Designing an antibody Fv against a Sel1 repeat protein from Parvularcula

This site asks a binder to cover hydrophobic side chains on helices while accommodating the many acidic groups around them. Beside the helices runs a glycine-rich loop that offers backbone for hydrogen bonding. The target is a Sel1 repeat family protein from Parvularcula, possibly a single domain of it.

Target sequence: MSIETRIEEILSAERVPSADEMYRMGIEASTGVEGGGVDLVAAHKWFNLAALQGNEEAMFYRRQITEEMDSRQVAAAQRDAREWLRKHRPAVTPAA

Starting Fv: VH: QVQLQESGPGLVAPSQSLSITCTVSGFSLTKYIVNWVRQPPGKGLEWLGMISQKGKTYYNSALKSRLSISKDNSKSQVFLKMNSLHTDDTARYYCARFGSSPDSYWGQGTTLTVSS VL: DIVLTQSPASLSASVGETVTITCRASGNVYGALAWYQQKQGKSPQLLVYYADKLADGVPSRFSGSGSGTQYSLKINSLQPEDFGSYYCQHATFISWTFGGGTKLEIK

Backbone model:
């Protein structure tokens, strides 16, 4: 197995989930993750990303969990979502 | 290890109130949601409600007017109260911790009989 | 409010047979659907989460499938210890719901 193939496998493990997969990740985080419990910051991030990708139900649950979050948690979730988008949406590359 | 155990009165007269205590160990109530579920004899599972890690409660809309869930994080206890009992409330009552996949933890359940 | 409708309500089958139990949701649950087994006198036990993922320690003869509003639990090569009741379940941050259950009797 070449180094390029190994690098591609690592990057594939980071491939973009579908909107519905993001929704389920939000559901999991808001109801409890193994070892860490409820993580509303992660849940808000995943519901936000799912909604941007077309899962309308995620907007409703993002609103519901926000009622249990303070402003610092909401800000962290929004920053994490922006950071995730930067990592998984290529920057504009100048054409040759 | 995660454990939940219910404790309740066993037998209660109609129109009285039910109080059941769920004592948990192996996890913090400040990190996990706890749910209440009941099962009438020979019938299916019915979700009653839950209390979030921060203490917010959500209820089955059909029963909401009679239910109250609270907790004491320092004692690792969750409380279910139900008012205005009827014989149809006869069931086995469970507390459970859901939400950590692939894990689901249930108590043994405690039986409530509502009888004159 | 999501309602889960299980079918059939009861089922008899012989050891070694393959059976399928279905669960229909009143609206899309996006694969957030679990299956529980309950043996008489015992607490429910998780079999499947997220529609098709087996919980730890569950035999590979169990499998879940489905998407949208239609989900199934399949039991291959039925064993005597598989008798009992089966429930589908959906959960969100604000509510949980169970299907009406399927009672599996082994001939």
């Amino acid at each position: 197995m070449s180094i390029e193939t190994r690098i591609e496998e690592i990057l594939s493990a980071e491939r973009v989930p579908s909107a519905d997969e993001m929704y389920r990740m939000g559901i999991e985080a808001s109801t409890g993750v193994e070892g860490g419990g409820v993580d509303l910051v992660a849940a808000h991030k995943w519901f936000n990303l799912a909604a941007l990708q077309g899962n309308e139900e995620a907007m409703f649950y993002r609103r519901q969990i926000t009622e249990e979050m303070d402003s610092r948690q909401v800000a962290a979730a929004q920053r994490d979502a922006r950071e995730w988008l930067r990592k998984h949406r290529p920057a504009v590359t100048p054409a040759a | 290890q995660v454990q939940l155990q219910e404790s309740g009165p066993g037998l209660v007269a109609p129109s009285q109130s039910l109080s059941i205590t769920c004592t948990v160990s192996g996890f913090s109530l400040t990190k996990y949601i706890v749910n209440w579920v009941r099962q009438p004899p020979g019938k299916g599972l019915e979700w009653l409600g839950m209390i979030s890690q921060k203490g917010k409660t959500y209820y089955n809309s059909a029963l909401k007017s009679r239910l109250s869930i609270s907790k004491d994080n320092s004692k690792s206890q969750v409380f279910l109260k139900m008012n205005s009992l009827h014989t149809d409330d006869t069931a086995r009552y469970y507390c459970a911790r859901f939400g950590s996949s692939p894990d689901s933890y249930w108590g043994q359940g405690t039986t409530l009989t509502v009888s004159s | 409010d999501i309602v889960l409708t299980q079918s059939p309500a009861s089922l008899s089958a012989s050891v070694g047979e393959t059976v399928t139990i279905t669960c229909r949701a009143s609206g899309n649950v996006y694969g957030a659907l679990a299956w529980y087994q309950q043996k008489q006198g015992k607490s429910p036990q998780l079999l499947v989460y997220y529609a098709d993922k087996l919980a730890d320690g569950v035999p590979s003869r169990f499998s879940g499938s489905g998407s949208g509003t239609q989900y199934s639990l399949k039991i291959n090569s039925l064993q005597p210890e598989d008798f009992g009741s089966y429930y589908c379940q959906h959960a969100t941050f604000i509510s949980w719901t169970f299907g009406g259950g399927t009672k599996l009797e082994i001939k």

Structures and binding effects here are computational predictions, with no experimental measurement behind them. Binder residues carry HC (heavy chain) or LC (light chain), and all other residues belong to the target. Numbering is sequential along each chain. Each round makes replacements in the template, the best design so far.

Round 1. HC Gln53→Val and LC Gly31→Ser are made together. The glutamine lies against target Val38, and the glycine only grazes Arg24. With both replacements, the predicted hold on the target tightens, and this variant becomes the template. HC Val53 still meets Val38 and LC Ser31 remains marginal, while HC Lys54 loses a hydrogen bond to Gln73. Valine may be the better partner for a nonpolar neighbor, but the credit cannot be divided.

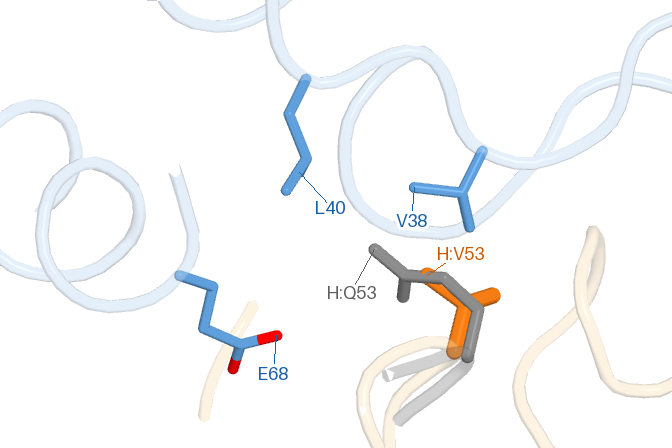
HC Gln53→Val near target Val38, Leu40 and Glu68, with the old side chain in gray, the new one in orange and target residues in blue. In every panel, a dashed line is a polar contact in that particular model; some don't hold up in repeat predictions, and the text doesn't count them.

Round 2. HC Ile33→Tyr changes a CDR-H1 residue resting on target Thr31. Predicted binding strength is lower than for the template, which stays. The tyrosine hydrogen-bonds to the Ser30 backbone and contacts Val38 instead of Thr31. A long polar ring may fit here less well than a compact aliphatic group, despite the added bond.

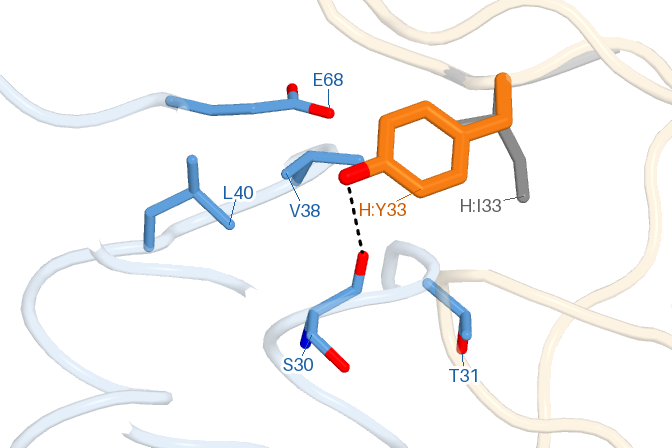
HC Ile33→Tyr with target Ser30, Thr31, Val38, Leu40 and Glu68.

Round 3. HC Tyr58→Asn and HC Tyr105→His replace tyrosines that hydrogen-bond to target Glu68 and Glu34, respectively. Once both are made, the binder is expected to grip about as tightly as the template, which is retained. HC Asn58 has no lasting contact, whereas HC His105 keeps the bond to Glu34. Either both changes matter little or their effects cancel.

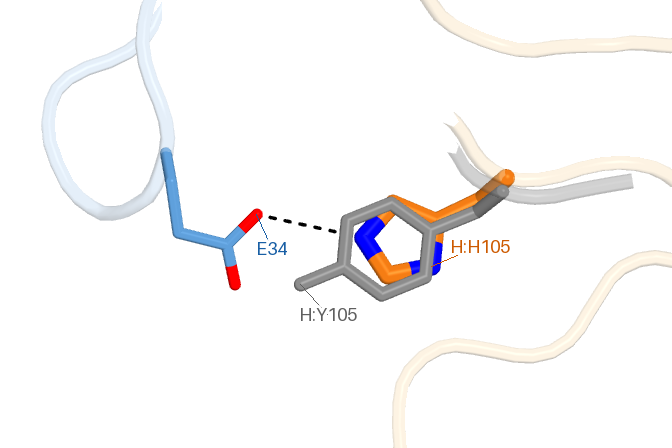
HC Tyr105→His beside target Glu34.

Round 4. LC Ile94→Tyr alters a CDR-L3 residue nestled against target Phe60, Tyr61 and Gln64. The modelled hold loosens, so isoleucine stays. Tyrosine keeps the aromatic neighbors but loses Gln64, and LC Trp96 parts from Thr31. The branched side chain probably matches this helical surface better than a flat ring.

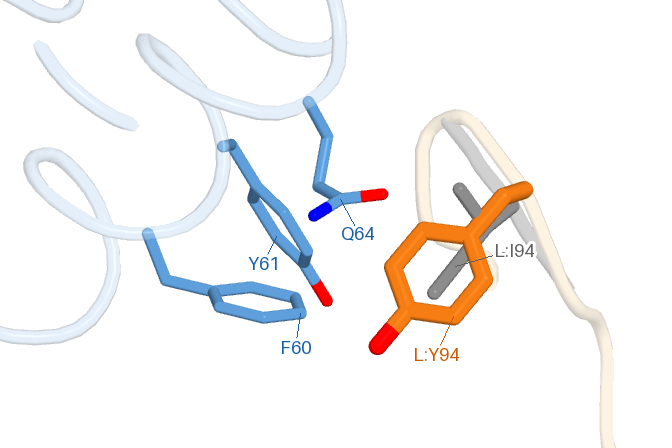
LC Ile94→Tyr with target Phe60, Tyr61 and Gln64.

Round 5. HC Tyr58→Trp revisits the CDR-H2 tyrosine bonded to target Glu68. Computed binding strength falls below the template's, and the replacement is dropped. Tryptophan merely brushes Gln64 and Glu68. Since the round 3 variant also lacked that bond, an awkward fit of the larger ring in this setting may contribute.

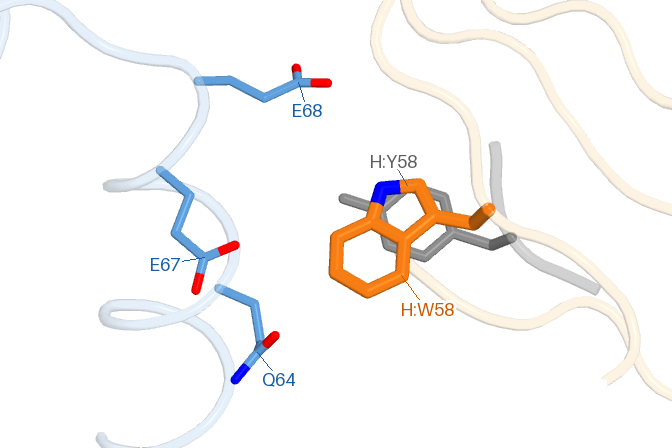
HC Tyr58→Trp with target Gln64, Glu67 and Glu68.

Round 6. HC Tyr105→Asn replaces the tyrosine bonded to target Glu34. The binder is now predicted to grip more tightly, and this becomes the template. Asparagine makes no stable contact itself. Instead, HC Phe98 gains Val33, HC Lys54 gains Leu40, HC Ile33 loses Thr31, and HC Tyr32 trades backbone bonds at Val33 and Gly35 for one at Gly36. The benefit seems indirect, perhaps from letting the target's loop settle differently.

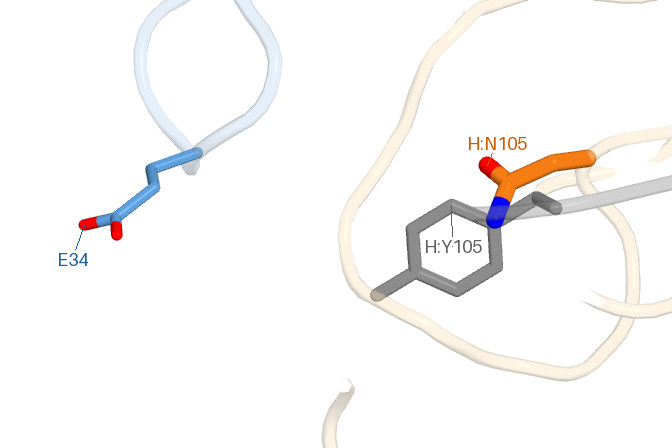
HC Tyr105→Asn beside target Glu34.

Round 7. HC Val53→Leu lengthens a side chain touching target Val38. The predicted hold is essentially unchanged, and the template keeps valine. Leucine also reaches Leu40 and bonds through its backbone to Glu68. However, HC Lys54 exchanges its Leu40 contact for new hydrogen bonds, and HC Tyr58 releases Glu68, so gains and losses may balance.

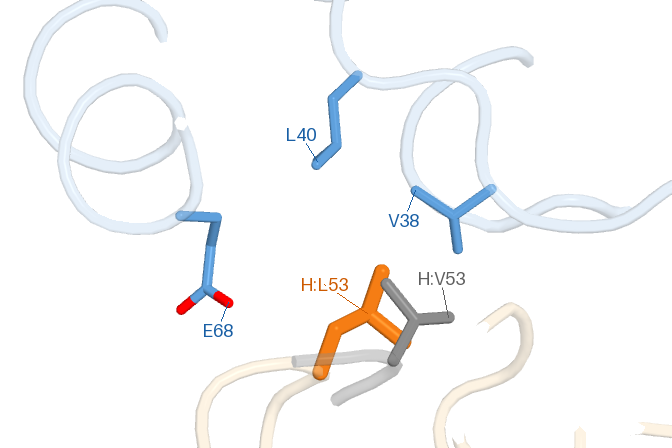
HC Val53→Leu with target Val38, Leu40 and Glu68.

Round 8. LC Tyr30→Asp and LC Tyr50→Lys exchange rings for charges. LC Tyr30 covers target Asp20, Tyr23 and Glu57, while LC Tyr50 lies along Ile27, Glu28 and Val33 and hydrogen-bonds to Thr31 and the Glu28 backbone. Predicted binding strength is far lower than for the template, and neither is kept. LC Lys50 forms salt bridges with Glu28 and Glu34, but LC Lys53 loses its own to Glu28, and LC Asp30 sits close to Asp20. Repulsion and lost aromatic surface are plausible causes, which this pair cannot separate.

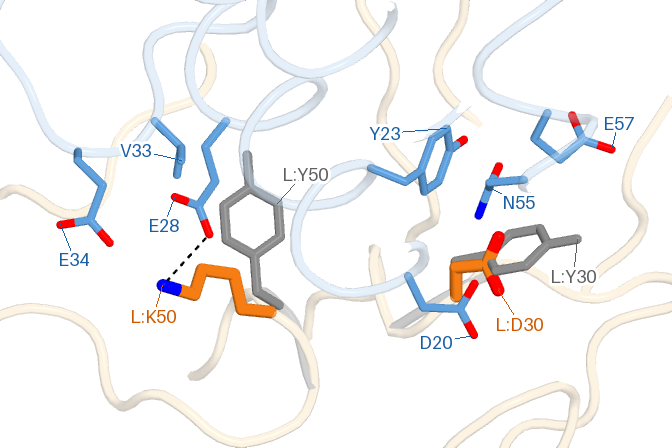
LC Tyr30→Asp and LC Tyr50→Lys with target Asp20, Tyr23, Glu28, Val33, Glu34, Asn55 and Glu57.

Round 9. LC Ala32→Ile enlarges a CDR-L1 residue that scarcely reaches target Ile27. Once it is made, the binder is expected to grip more tightly, giving a new template. Isoleucine fits against Tyr23, Arg24 and Ile27. It probably fills space that alanine left empty, outweighing the loss of the salt bridge from LC Lys53 to Glu28.

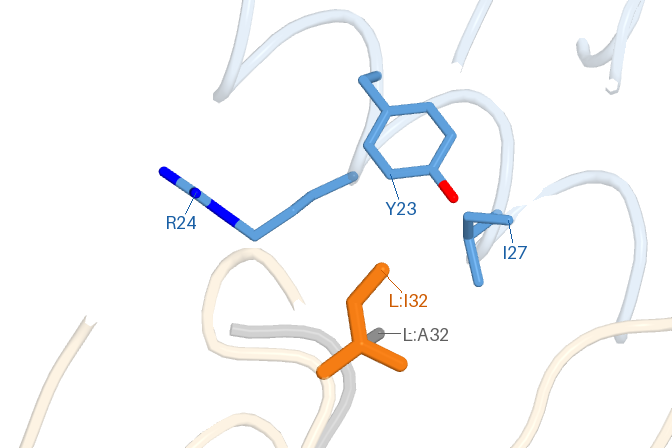
LC Ala32→Ile with target Tyr23, Arg24 and Ile27.

Round 10. LC Tyr49→Gln changes a framework residue that both leans on target Glu34 and hydrogen-bonds to it. The computed hold loosens, and the template stands. Glutamine only skims Val33, and LC Thr92 loses Ile27 and Tyr61, although the heavy chain gains some contacts. The ring likely holds its hydroxyl at a reach that glutamine cannot match.

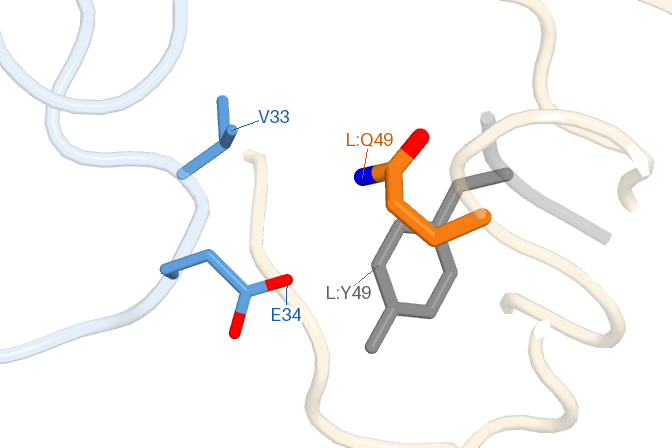
LC Tyr49→Gln with target Val33 and Glu34.

Round 11. HC Ser52→Thr and HC Lys54→Arg are conservative CDR-H2 replacements. The serine hydrogen-bonds to target Glu68, and the lysine rests against Leu40 and Glu68. Predicted binding strength is level with the template, so neither is adopted. Threonine keeps the bond and adds surface contact, while arginine bonds to the Glu68 backbone but leaves Leu40. HC Tyr58 loses its bond, suggesting that contacts around Glu68 are simply redistributed.

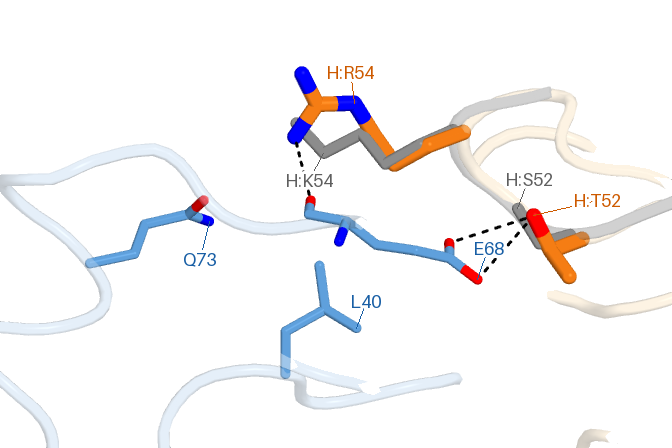
HC Ser52→Thr and HC Lys54→Arg with target Leu40, Glu68 and Gln73.

Round 12. LC Tyr30→Asp is now made alone. The tyrosine covers target Asp20, Tyr23 and Glu57, with a backbone hydrogen bond to Arg24. The modelled grip is far looser, and tyrosine stays. Aspartate retains only the Tyr23 contact and again puts negative charge near Asp20. Repulsion and the missing ring probably both contribute, and this replacement could suffice to explain round 8.

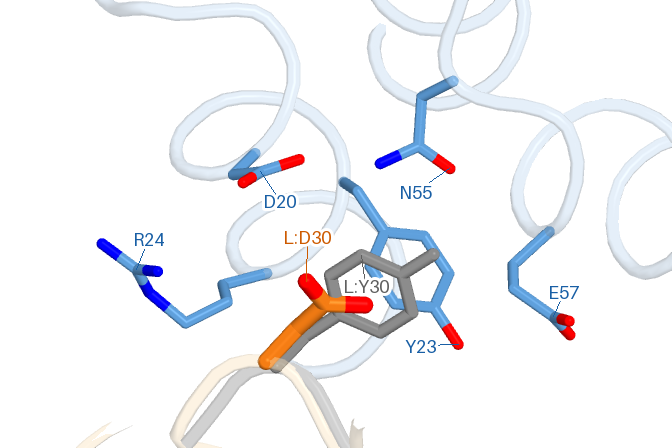
LC Tyr30→Asp with target Asp20, Tyr23, Arg24, Asn55 and Glu57.

Round 13. HC Ser52→His and HC Tyr58→Trp replace residues that each hydrogen-bond to target Glu68. With the pair, the predicted hold is about the same, and the template is kept. Histidine preserves the bond and lies against Glu68, as HC Lys56 now does, while tryptophan settles on Gln64. These contacts may offset the penalty seen in round 5, although the template has also changed since then.

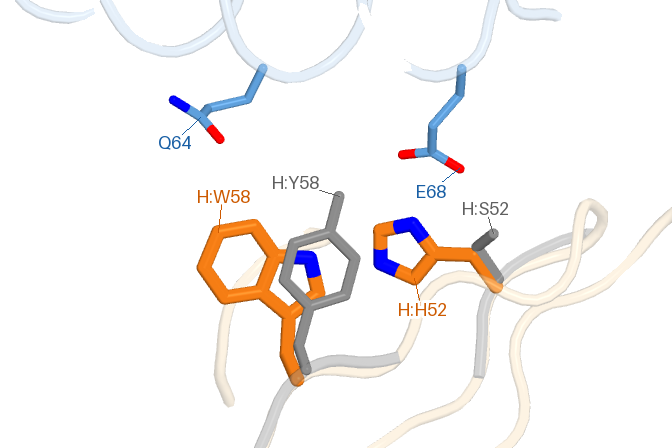
HC Ser52→His and HC Tyr58→Trp with target Gln64 and Glu68.

Round 14. HC Ser52→Thr alone adds a methyl group to the serine bonded to target Glu68. Computed binding strength is level with the template, so serine remains. Threonine keeps the bond and adds surface contact, while HC Tyr58 again loses its bond. Position 52 appears to accept various hydrogen-bond donors.

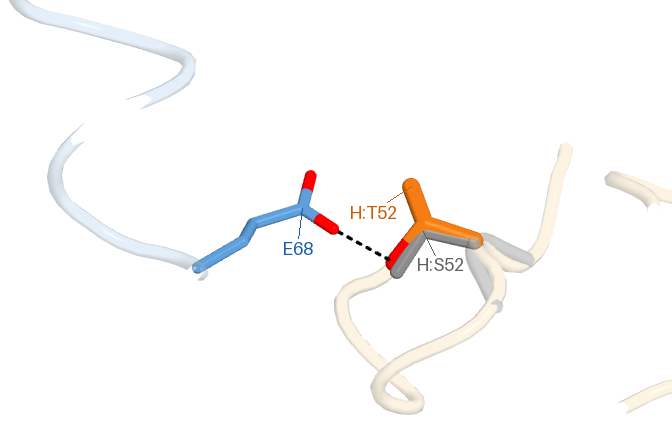
HC Ser52→Thr beside target Glu68.

Round 15. LC Tyr50→Ser removes a CDR-L2 ring that, in this template, contacts target Glu28 and Val33. The binder is expected to grip about as tightly as before, and the replacement is not carried forward. Serine hydrogen-bonds to Glu28, which may compensate for the lost surface.

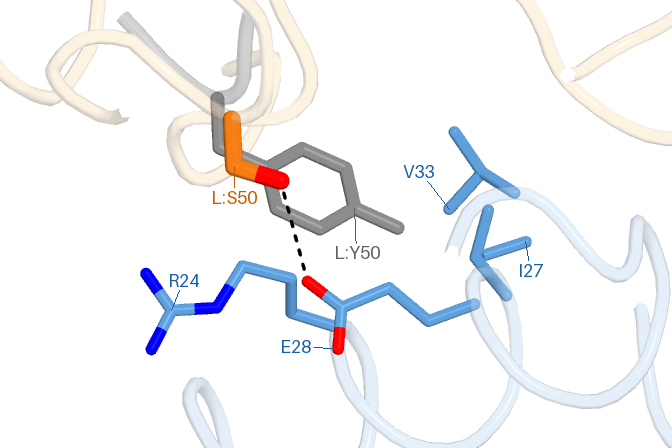
LC Tyr50→Ser with target Arg24, Ile27, Glu28 and Val33.

Round 16. HC Gly99→Glu and LC Phe93→Trp alter both CDR3 loops. The glycine grazes target Val33, and the phenylalanine sits among Ser30, Phe47, Tyr61, Gln64 and Ile65. The predicted hold loosens greatly, and both are discarded. Glutamate makes only glancing contact from Gly32 to Gly35. Tryptophan trades Phe47 and Gln64 for Leu40 and Glu68, and LC Lys53 loses its salt bridge to Glu34. An oversized ring, an acid near Glu34, or both could be responsible.

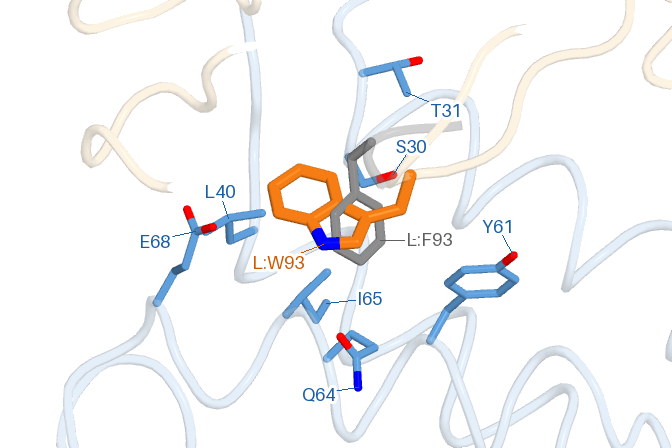
LC Phe93→Trp with target Ser30, Thr31, Leu40, Tyr61, Gln64, Ile65 and Glu68.

The best design overall comes from round 9 and carries HC Gln53→Val, HC Tyr105→Asn, LC Gly31→Ser and LC Ala32→Ile. It is predicted to bind far better than the starting Fv, with a confidently modelled interface.

Final Fv: VH: QVQLQESGPGLVAPSQSLSITCTVSGFSLTKYIVNWVRQPPGKGLEWLGMISVKGKTYYNSALKSRLSISKDNSKSQVFLKMNSLHTDDTARYYCARFGSSPDSNWGQGTTLTVSS VL: DIVLTQSPASLSASVGETVTITCRASGNVYSILAWYQQKQGKSPQLLVYYADKLADGVPSRFSGSGSGTQYSLKINSLQPEDFGSYYCQHATFISWTFGGGTKLEIK

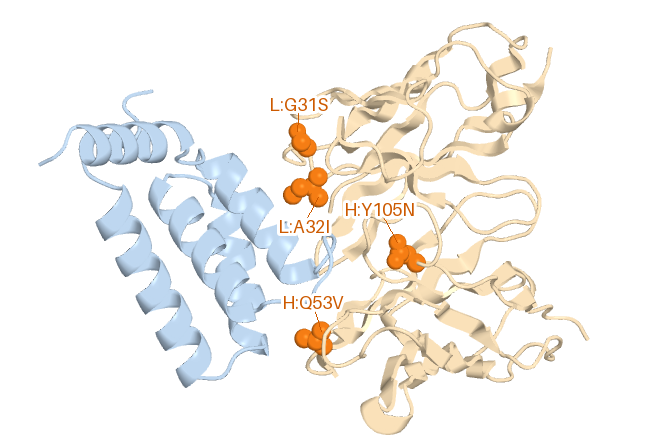
The final complex, with the target in pale blue, the binder in pale orange and side chains that differ from the start as orange spheres.

Against the target's helices, the predictions favor closely fitted nonpolar surface: tyrosine at LC 30, isoleucine at LC 32 and LC 94, and phenylalanine at LC 93, though that position was only changed in a pair. Along the loop, they favor compact aliphatic groups at HC 33 and HC 53 facing Val38, with backbone bonds from HC Lys31, HC Tyr32 and HC Ser100. Target Glu34 is well served by LC Tyr49 and LC Lys53, while HC 105 does best with an asparagine that leaves it alone.

Near target Glu67 and Glu68, the favored design supplies HC Lys56 and a hydrogen-bond donor at HC 52. There is some latitude at HC 54, LC 50 and, depending on context, HC 58. The predictions argue against an acid at LC 30, tyrosine at HC 33 or LC 94, glutamine at LC 49, and HC Glu99 combined with LC Trp93. Here, filling unused space with a well-fitted hydrophobic group looks more promising than adding polar bonds.